Q: What chemical problem does this site on a minor capsid protein from Staphylococcaceae pose for a nanobody?

A: Aromatic and aliphatic side chains on its strands and loops lie among charged ones, so a binder has to cover greasy surface without stranding a charge. All structures and outcomes here are computed, and none has been checked by experiment.

Q: The target sequence is: MIEDNLRLILIDNIDADMTWSVNHSTLKDDSVTVYNSGGDKPSSYEGVFESPQYQVIVKSSNYDKATDIANKIYHLLHKFSNERITVDYDTVQVDYKIYLITALHTPLLLGVNNDDVMEYSLNFKAEILKLSERLK

The starting nanobody is: QVQLQESGGGLVQAGGSLRLSCAASGRTDSIFRMAWFRQTPGKEREFVAAIYWSDGITLYADSVKGRLTISRGNAKNTVSLQMNVLKPDDTAVYYCAALQIVGAIDTEYWGQGTQVTVSS

Predicted structure:
């Protein structure tokens, strides 16, 4: 999954004591989760070009930590470009090129929940191309 | 802020060749991808070929693979479409398109089109 490679990029570049997950989080505090959020395709290019969107949710009851990590993720991924990744699926490996990741907005404070955990939402659009695939 | 001008269309016999060209002017340093589309009367515009500006990787519609080749042209800020083994089904108006990306803003630019007619 491409969102798992995004998680790995975050882990490799952000030194923080957090749980980093994709598409699901079992933890309510000190967690960062990367979601595939779908995104709309341009109508002029239906089925040809794909610009998937991803949401990153940052949770921490340490408010300064939540804010600091949200800003670090924003600065790392905004204008991230020209990275080749390999995604492992059940029976195939697929090579992609990430041409560009663009933040859709600056970090959005969602607020503090009933358990005093602060939450940020970050949203990104990626321009990607499938380069090749091979059987495992 | 990007202007596109196609050239090279015309009439050709089936099995023949044409070379289309598209010149980009204006703010061309932010072009992300250029593409060719084509349209016949009464039908929706269809994708033909694209080239990514940064690395030259190309993409083709299945209907044109092996016959049409997109490349960067000899002149600065130009793309070409080499069209070989042309068929009557290739008859269309061919449009050049450019995708500009600046920050979070994507802008599509289109040329006015050039007619290609393939006679049987």
């Amino acid at each position: 999954m491409i969102e798992d490679n995004l998680r790995l990029i975050l882990i490799d570049n952000i030194d923080a004591d957090m749980t980093w997950s994709v598409n699901h989080s079992t933890l309510k505090d000190d967690s960062v989760t990367v979601y595939n959020s779908g995104g709309d395709k341009p109508s002029s290019y239906e089925g040809v070009f794909e610009s998937p969107q991803y949401q990153v949710i940052v949770k921490s009851s340490n408010y300064d930590k939540a804010t600091d990590i949200a800003n670090k993720i924003y600065h790392l991924l905004h204008k991230f470009s020209n990275e080749r990744i390999t995604v492992d699926y059940d029976t195939v490996q697929v090579d992609y090129k990430i041409y560009l990741i663009t933040a859709l907005h600056t970090p959005l404070l969602l607020g503090v929940n009933n358990d005093d955990v602060m939450e940020y939402s970050l949203n990104f659009k990626a321009e990607i191309l499938k380069l090749s695939e091979r059987l495992k | 802020q990007v202007q596109l001008q196609e050239s090279g269309g015309g009439l050709v016999q089936a099995g023949g060749s044409l070379r289309l060209s598209c010149a980009a002017s204006g703010r061309t340093d932010s072009i992300f991808r250029m593409a060719w589309f084509r349209q016949t009367p009464g039908k929706e515009r269809e994708f033909v070929a694209a080239i990514y500006w940064s690395d030259g990787i190309t993409l083709y519609a299945d209907s044109v693979k092996g016959r049409l080749t997109i490349s960067r042209g000899n002149a600065k800020n130009t793309v070409s479409l080499q069209m070989n083994v042309l068929k009557p089904d290739d008859t269309a108006v061919y449009y050049c398109a450019a995708l500009q990306i600046v920050g979070a803003i994507d802008t599509e630019y289109w040329g006015q089109g050039t007619q290609v007619t393939v006679s049987s």

Numbering is sequential along each chain, with no antibody scheme. Substitutions are always in the binder, and each trial is compared with the parent sequence, the best design so far. What does A104I/E108Y do in CDR3?

A: A104 only grazes target T102, A103 and K125, while E108 rests against target Y45. The pair is predicted to bind far worse, and no reliable pose emerges. The larger side chains may crowd the interface, though either could be responsible.

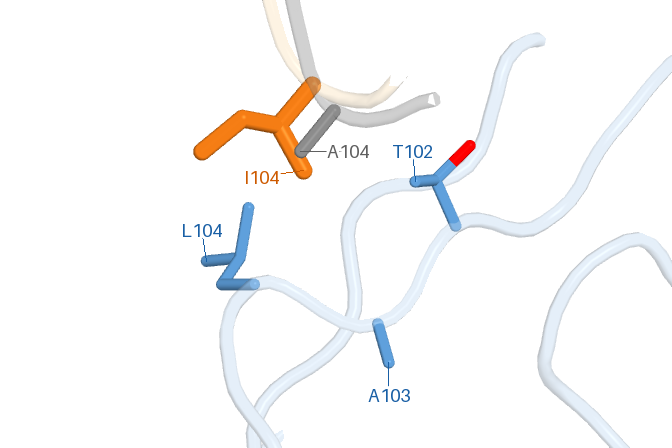
A104I beside target T102, A103 and L104, with the old side chain gray, the new one orange and target residues blue. These views use one predicted model apiece and draw its polar contacts as dashes; the text follows the consensus of the predictions, so the two can differ.

Q: And L59A/G103Q?

A: L59 in CDR2 leans on target F49, and G103 in CDR3 brushes target T102. The modelled interaction gets weaker. A59 scarcely reaches target V48 and L129, and Q103 finds no lasting partner. Lost hydrophobic cover at 59 is a plausible cause, despite new packing by binder F32 and A104.

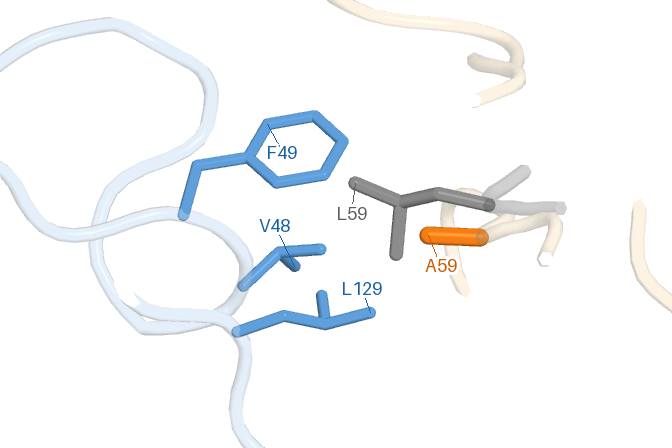
L59A with target V48, F49 and L129.

Q: What about Y52M/L59F, both in CDR2?

A: Y52 lies against target Y99 and L129, and L59 against target F49. This design is predicted to bind better and becomes the parent sequence. F59 spans target Y45, V48, F49 and L129, while M52 touches target F49 and Y99. Binder R33 gains a hydrogen bond to target Y45, though binder F47 and A50 let go of target F49. The broad ring probably covers the hydrophobic patch more fully, with flexible methionine fitting alongside.

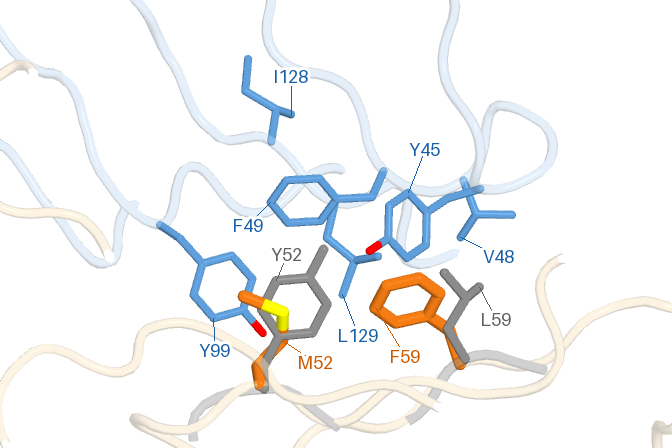
Y52M/L59F with target Y45, V48, F49, Y99 and L129.

Q: How does R33F/A35M fare in CDR1?

A: R33 hydrogen-bonds to target Y45 and packs against it and F49; A35 hardly meets that tyrosine. The substitutions are predicted to destabilize the complex greatly. Both new residues touch target Y45, and F33 keeps target F49, but the hydrogen bond goes and binder F59 loses both rings. The added bulk may displace F59.

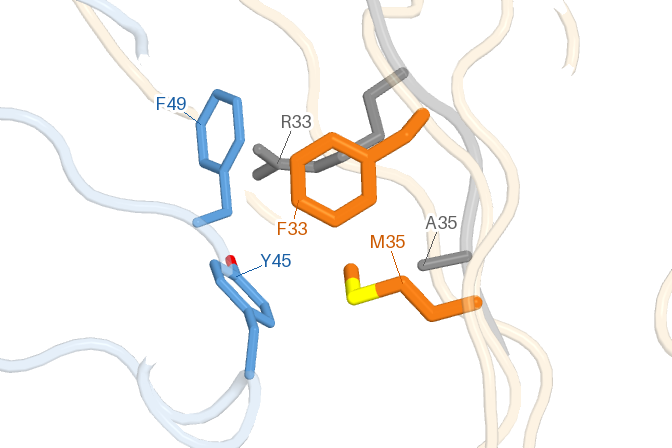
R33F/A35M with target Y45 and F49.

Q: What happens with D55S/F59G?

A: D55 in CDR2 forms a salt bridge with target K97 and hydrogen-bonds to and packs against target Y99. F59 covers the patch around target F49. The variant is much less likely to bind, by the model, and has no dependable placement. Removing a charge pair and a large hydrophobic contact together probably leaves too little grip.

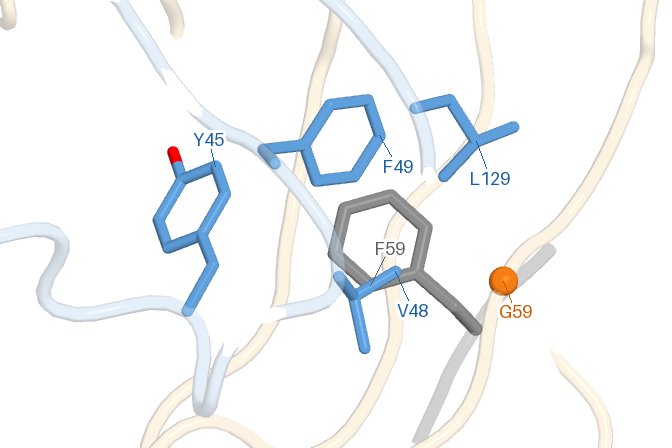
F59G with target Y45, V48, F49 and L129.

Q: And R33N/D55M?

A: R33 holds target Y45 and F49, and D55 holds target K97 and Y99. The modelled interaction gets far weaker, leaving the pose uncertain. Methionine cannot pair with lysine, and asparagine has less reach than arginine, so either loss could matter.

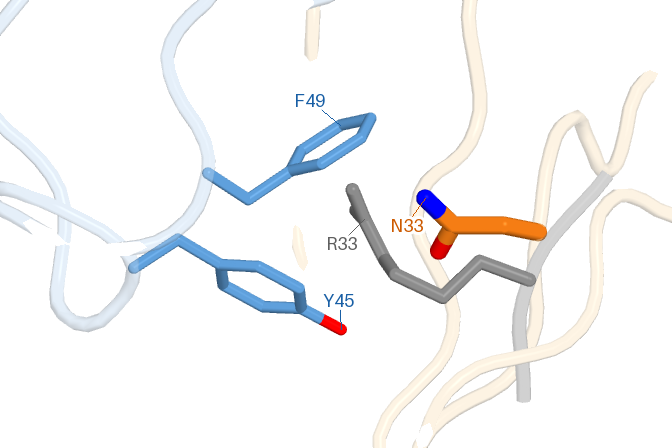
R33N with target Y45 and F49.

Q: What does R33E/I101T do?

A: R33 sits against target Y45 and F49, while I101 in CDR3 packs against target L100 and E127. Predicted binding is much worse, with no trustworthy complex. A new acid may be repelled by target E127, and threonine offers less hydrophobic surface than isoleucine.

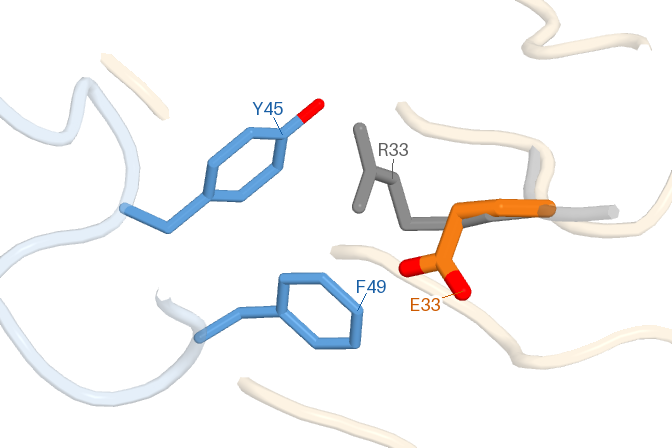
R33E, laid onto the earlier design's pose, with target Y45 and F49.

Q: How about the neighbouring substitutions F32V/R33Y?

A: F32 touches target F49, Y99 and E127, and R33 donates its hydrogen bond to target Y45. By the model, this design is far less likely to bind, and it settles into no clear pose. Valine may be too short for that space, or tyrosine too rigid between the target's rings.

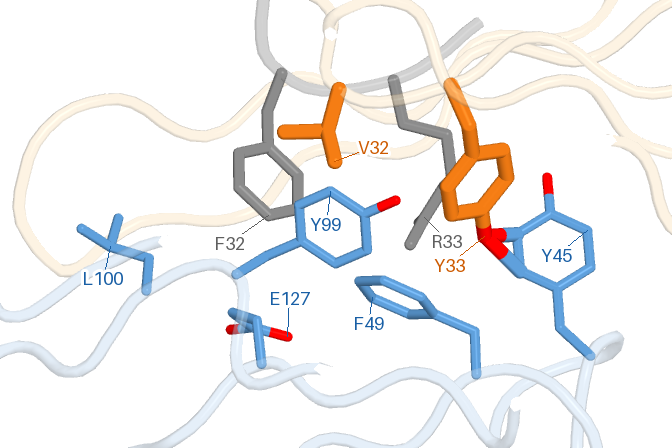
F32V/R33Y with target Y45, F49, Y99, L100 and E127.

Q: What comes of S54N/D55Q?

A: S54 skims target N82 and Y99, next to D55's salt bridge with target K97. A large destabilization of the complex is predicted, with no reliable arrangement. Glutamine can hydrogen-bond but lacks the charge, which may explain the loss, although N54 could also disturb the loop.

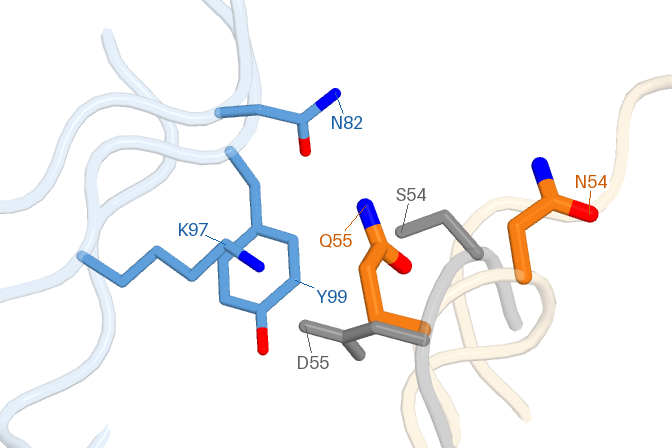
S54N/D55Q, laid onto the earlier design's pose, with target N82, K97 and Y99.

Q: And S54G/D106N?

A: S54 has only slight contact with the target. D106 in CDR3 pairs with target K125 but lies near the like charges of target D40 and E127. The modelled interaction weakens sharply, and the pose is unresolved. Asparagine forms no salt bridge and glycine may loosen CDR2, but their effects cannot be separated.

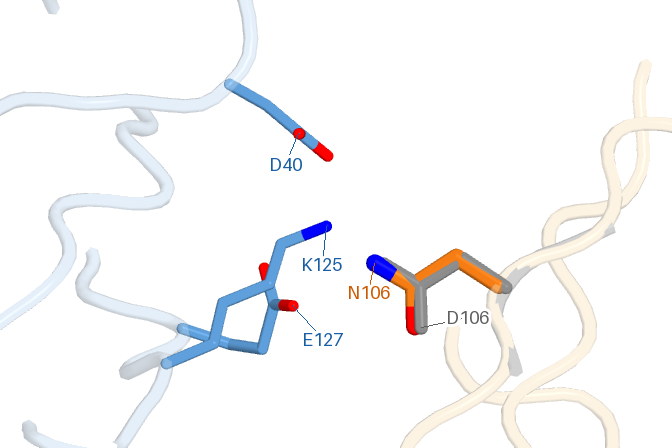
D106N, laid onto the earlier design's pose, with target D40, K125 and E127.

Q: What about R33D/A35F?

A: R33 lies against target Y45 and F49, with A35 at the fringe of that tyrosine. This pair is predicted to bind far worse and yields no credible pose. A short acid probably suits the aromatic surface poorly, and there may be no room for a ring at 35.

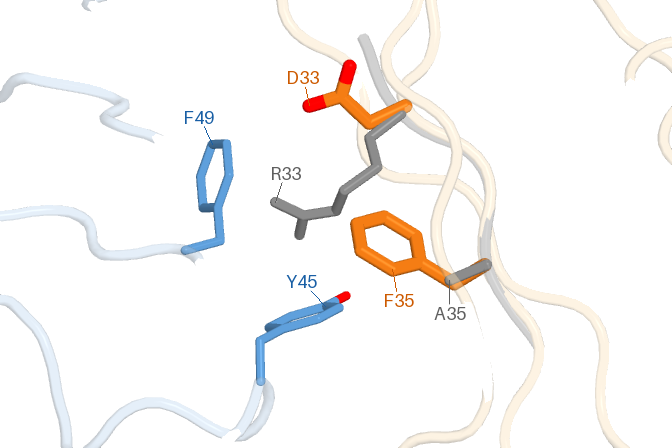
R33D/A35F, laid onto the earlier design's pose, with target Y45 and F49.

Q: How does R33V/D106R turn out?

A: R33 supplies the hydrogen bond to target Y45, and D106 the salt bridge to target K125. Predicted binding is about the same, so the parent sequence stays. V33 still packs against target Y45 and F49, and R106 bridges to target E127 while sitting near the like charge of target K125. Binder A35 and L99 pick up target Y45 as binder F47 and F59 lose it. Gains seem to offset losses, so neither original polar contact looks indispensable.

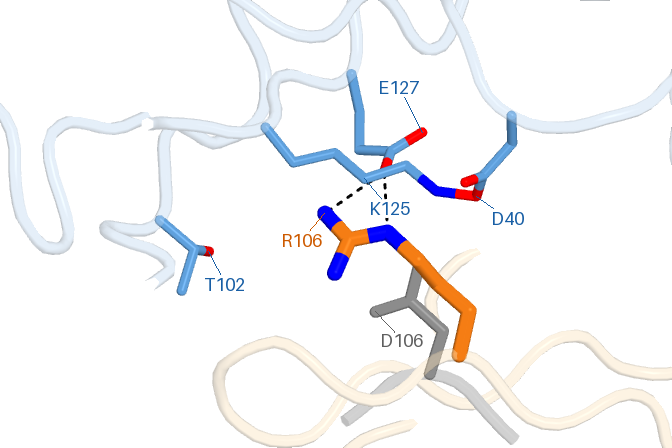
D106R with target D40, T102, K125 and E127.

Q: What does T58A/A97I do?

A: Neither T58 in CDR2 nor A97 at the base of CDR3 has a steady contact with the target. The modelled interaction gets stronger, and both substitutions are carried forward. The new residues make no steady contact either, though binder F47 now meets target E46. The contacts do not really explain the gain; an indirect effect on loop shape is possible.

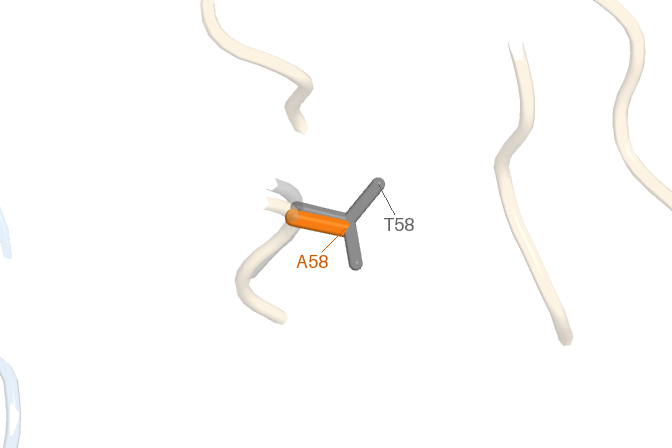
T58A, with no target residue close enough to be drawn.

Q: And M52Y/F59L, which restores the starting residues there?

A: M52 touches target F49 and Y99, and F59 stretches from target Y45 to L129. The reversal is predicted to bind much worse. Y52 adds target L129, but L59 reaches only target F49 and L129. Binder R33 trades its hydrogen bond to target Y45 for a salt bridge with target E127. This supports M52 and F59 as a pair, perhaps because they help keep target Y45 engaged.

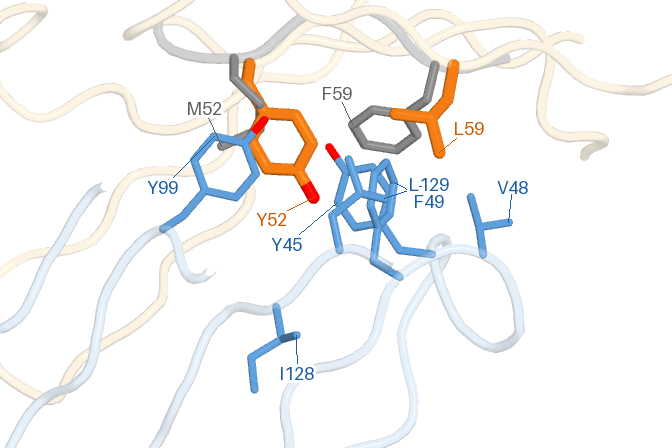
M52Y/F59L with target Y45, V48, F49, Y99 and L129.

Q: What happens with F32L/R33K?

A: In this parent sequence F32 contacts target F49, Y99, L100 and E127, while R33 engages target Y45 and F49. The pair is predicted to stabilize the complex, and it becomes the new parent sequence. L32 keeps only target F49 and E127, and K33 preserves arginine's packing and hydrogen bond. Slimmer side chains may fit more comfortably, but the contacts alone do not account for the improvement.

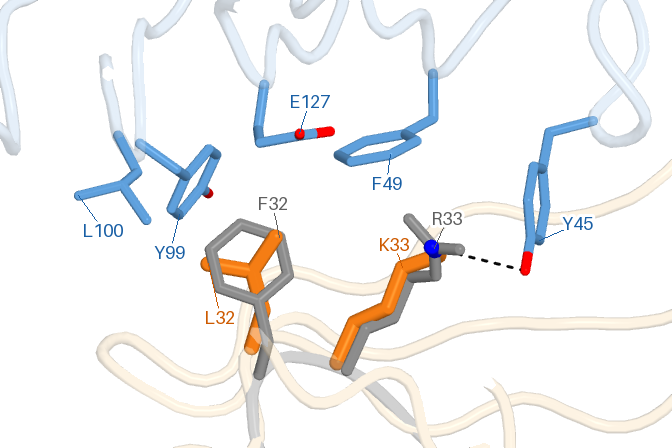
F32L/R33K with target Y45, F49, Y99, L100 and E127.

Q: How does K33R/M52F fare?

A: K33 hydrogen-bonds to target Y45 and packs against it and F49; M52 lies against target F49 and Y99. The design is much less likely to bind, by the model. R33 leaves target Y45 for a salt bridge with target E127. F52 adds target L129, but binder I57 loses target L129 and L131, and binder L32 loses target F49. As with tyrosine, a ring at 52 may push its neighbours out of place.

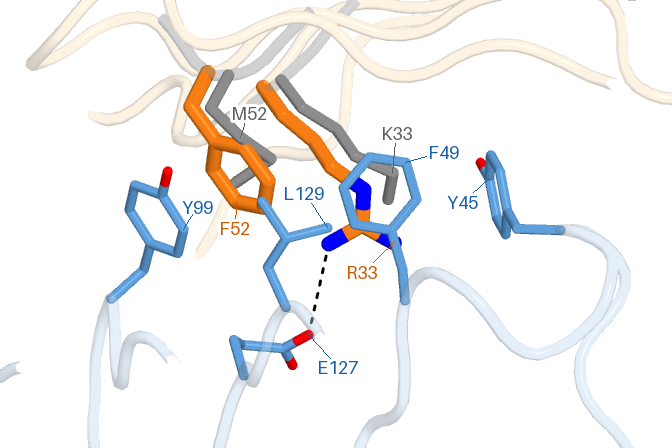
K33R/M52F with target Y45, F49, Y99, E127 and L129.

Q: And D55E/I101V?

A: D55 engages target K97 and Y99, and I101 rests on target L100 and E127. The modelled interaction becomes far weaker, with no convincing pose. Charge and hydrophobic character are both preserved, so side-chain length probably matters at one position or both.

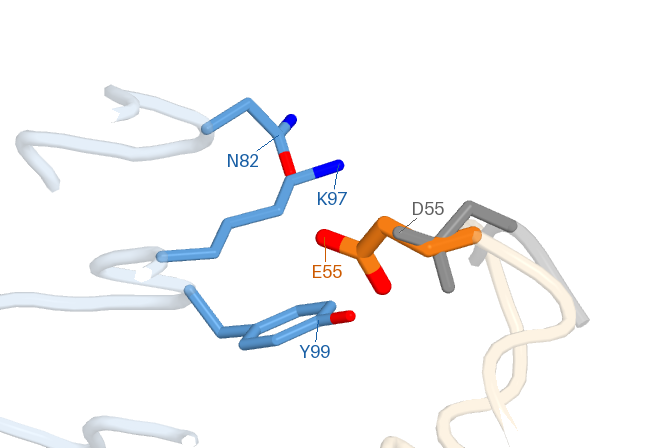
D55E, laid onto the earlier design's pose, with target N82, K97 and Y99.

Q: Which design is best overall?

A: The one carrying F32L/R33K/Y52M/T58A/L59F/A97I. It is predicted to bind far better than the start, with a confidently modelled interface.

Its sequence is: QVQLQESGGGLVQAGGSLRLSCAASGRTDSILKMAWFRQTPGKEREFVAAIMWSDGIAFYADSVKGRLTISRGNAKNTVSLQMNVLKPDDTAVYYCIALQIVGAIDTEYWGQGTQVTVSS

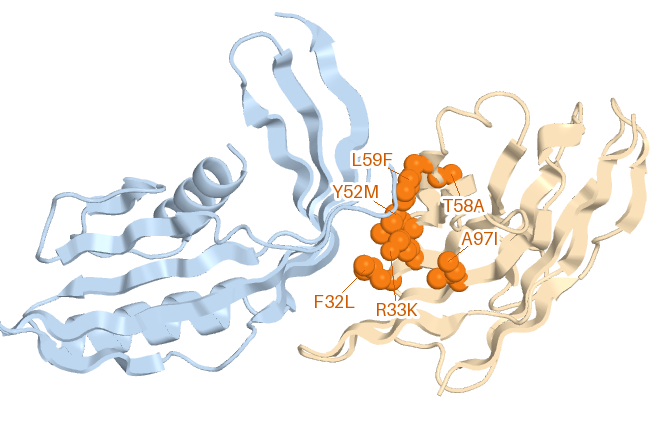
The whole final complex, with the target pale blue, the binder pale orange and side chains that differ from the start as orange spheres.

Q: What does this target want from a binder?

A: The predictions favor broad hydrophobic cover of target Y45, V48, F49 and L129, supplied by an aromatic ring at binder 59 beside a flexible methionine at 52. In CDR1 they favor leucine at 32 with lysine at 33, which lies against the target's rings and hydrogen-bonds to Y45. Binder F37 and F47 also meet target Y45, and binder I57 covers target L129 and L131.

They also favor keeping binder D55 against target K97 and Y99, and binder I101 against target L100 and E127. Binder 106 seems to suit a charge that can pair with target K125 or E127. A58 with I97 appears to help indirectly.

The predictions disfavor a small residue at 59, a ring at 52, acids or rings at 33, bulk at 35 and replacing D55. Every substitution came with a partner, so these preferences for single positions remain inferences.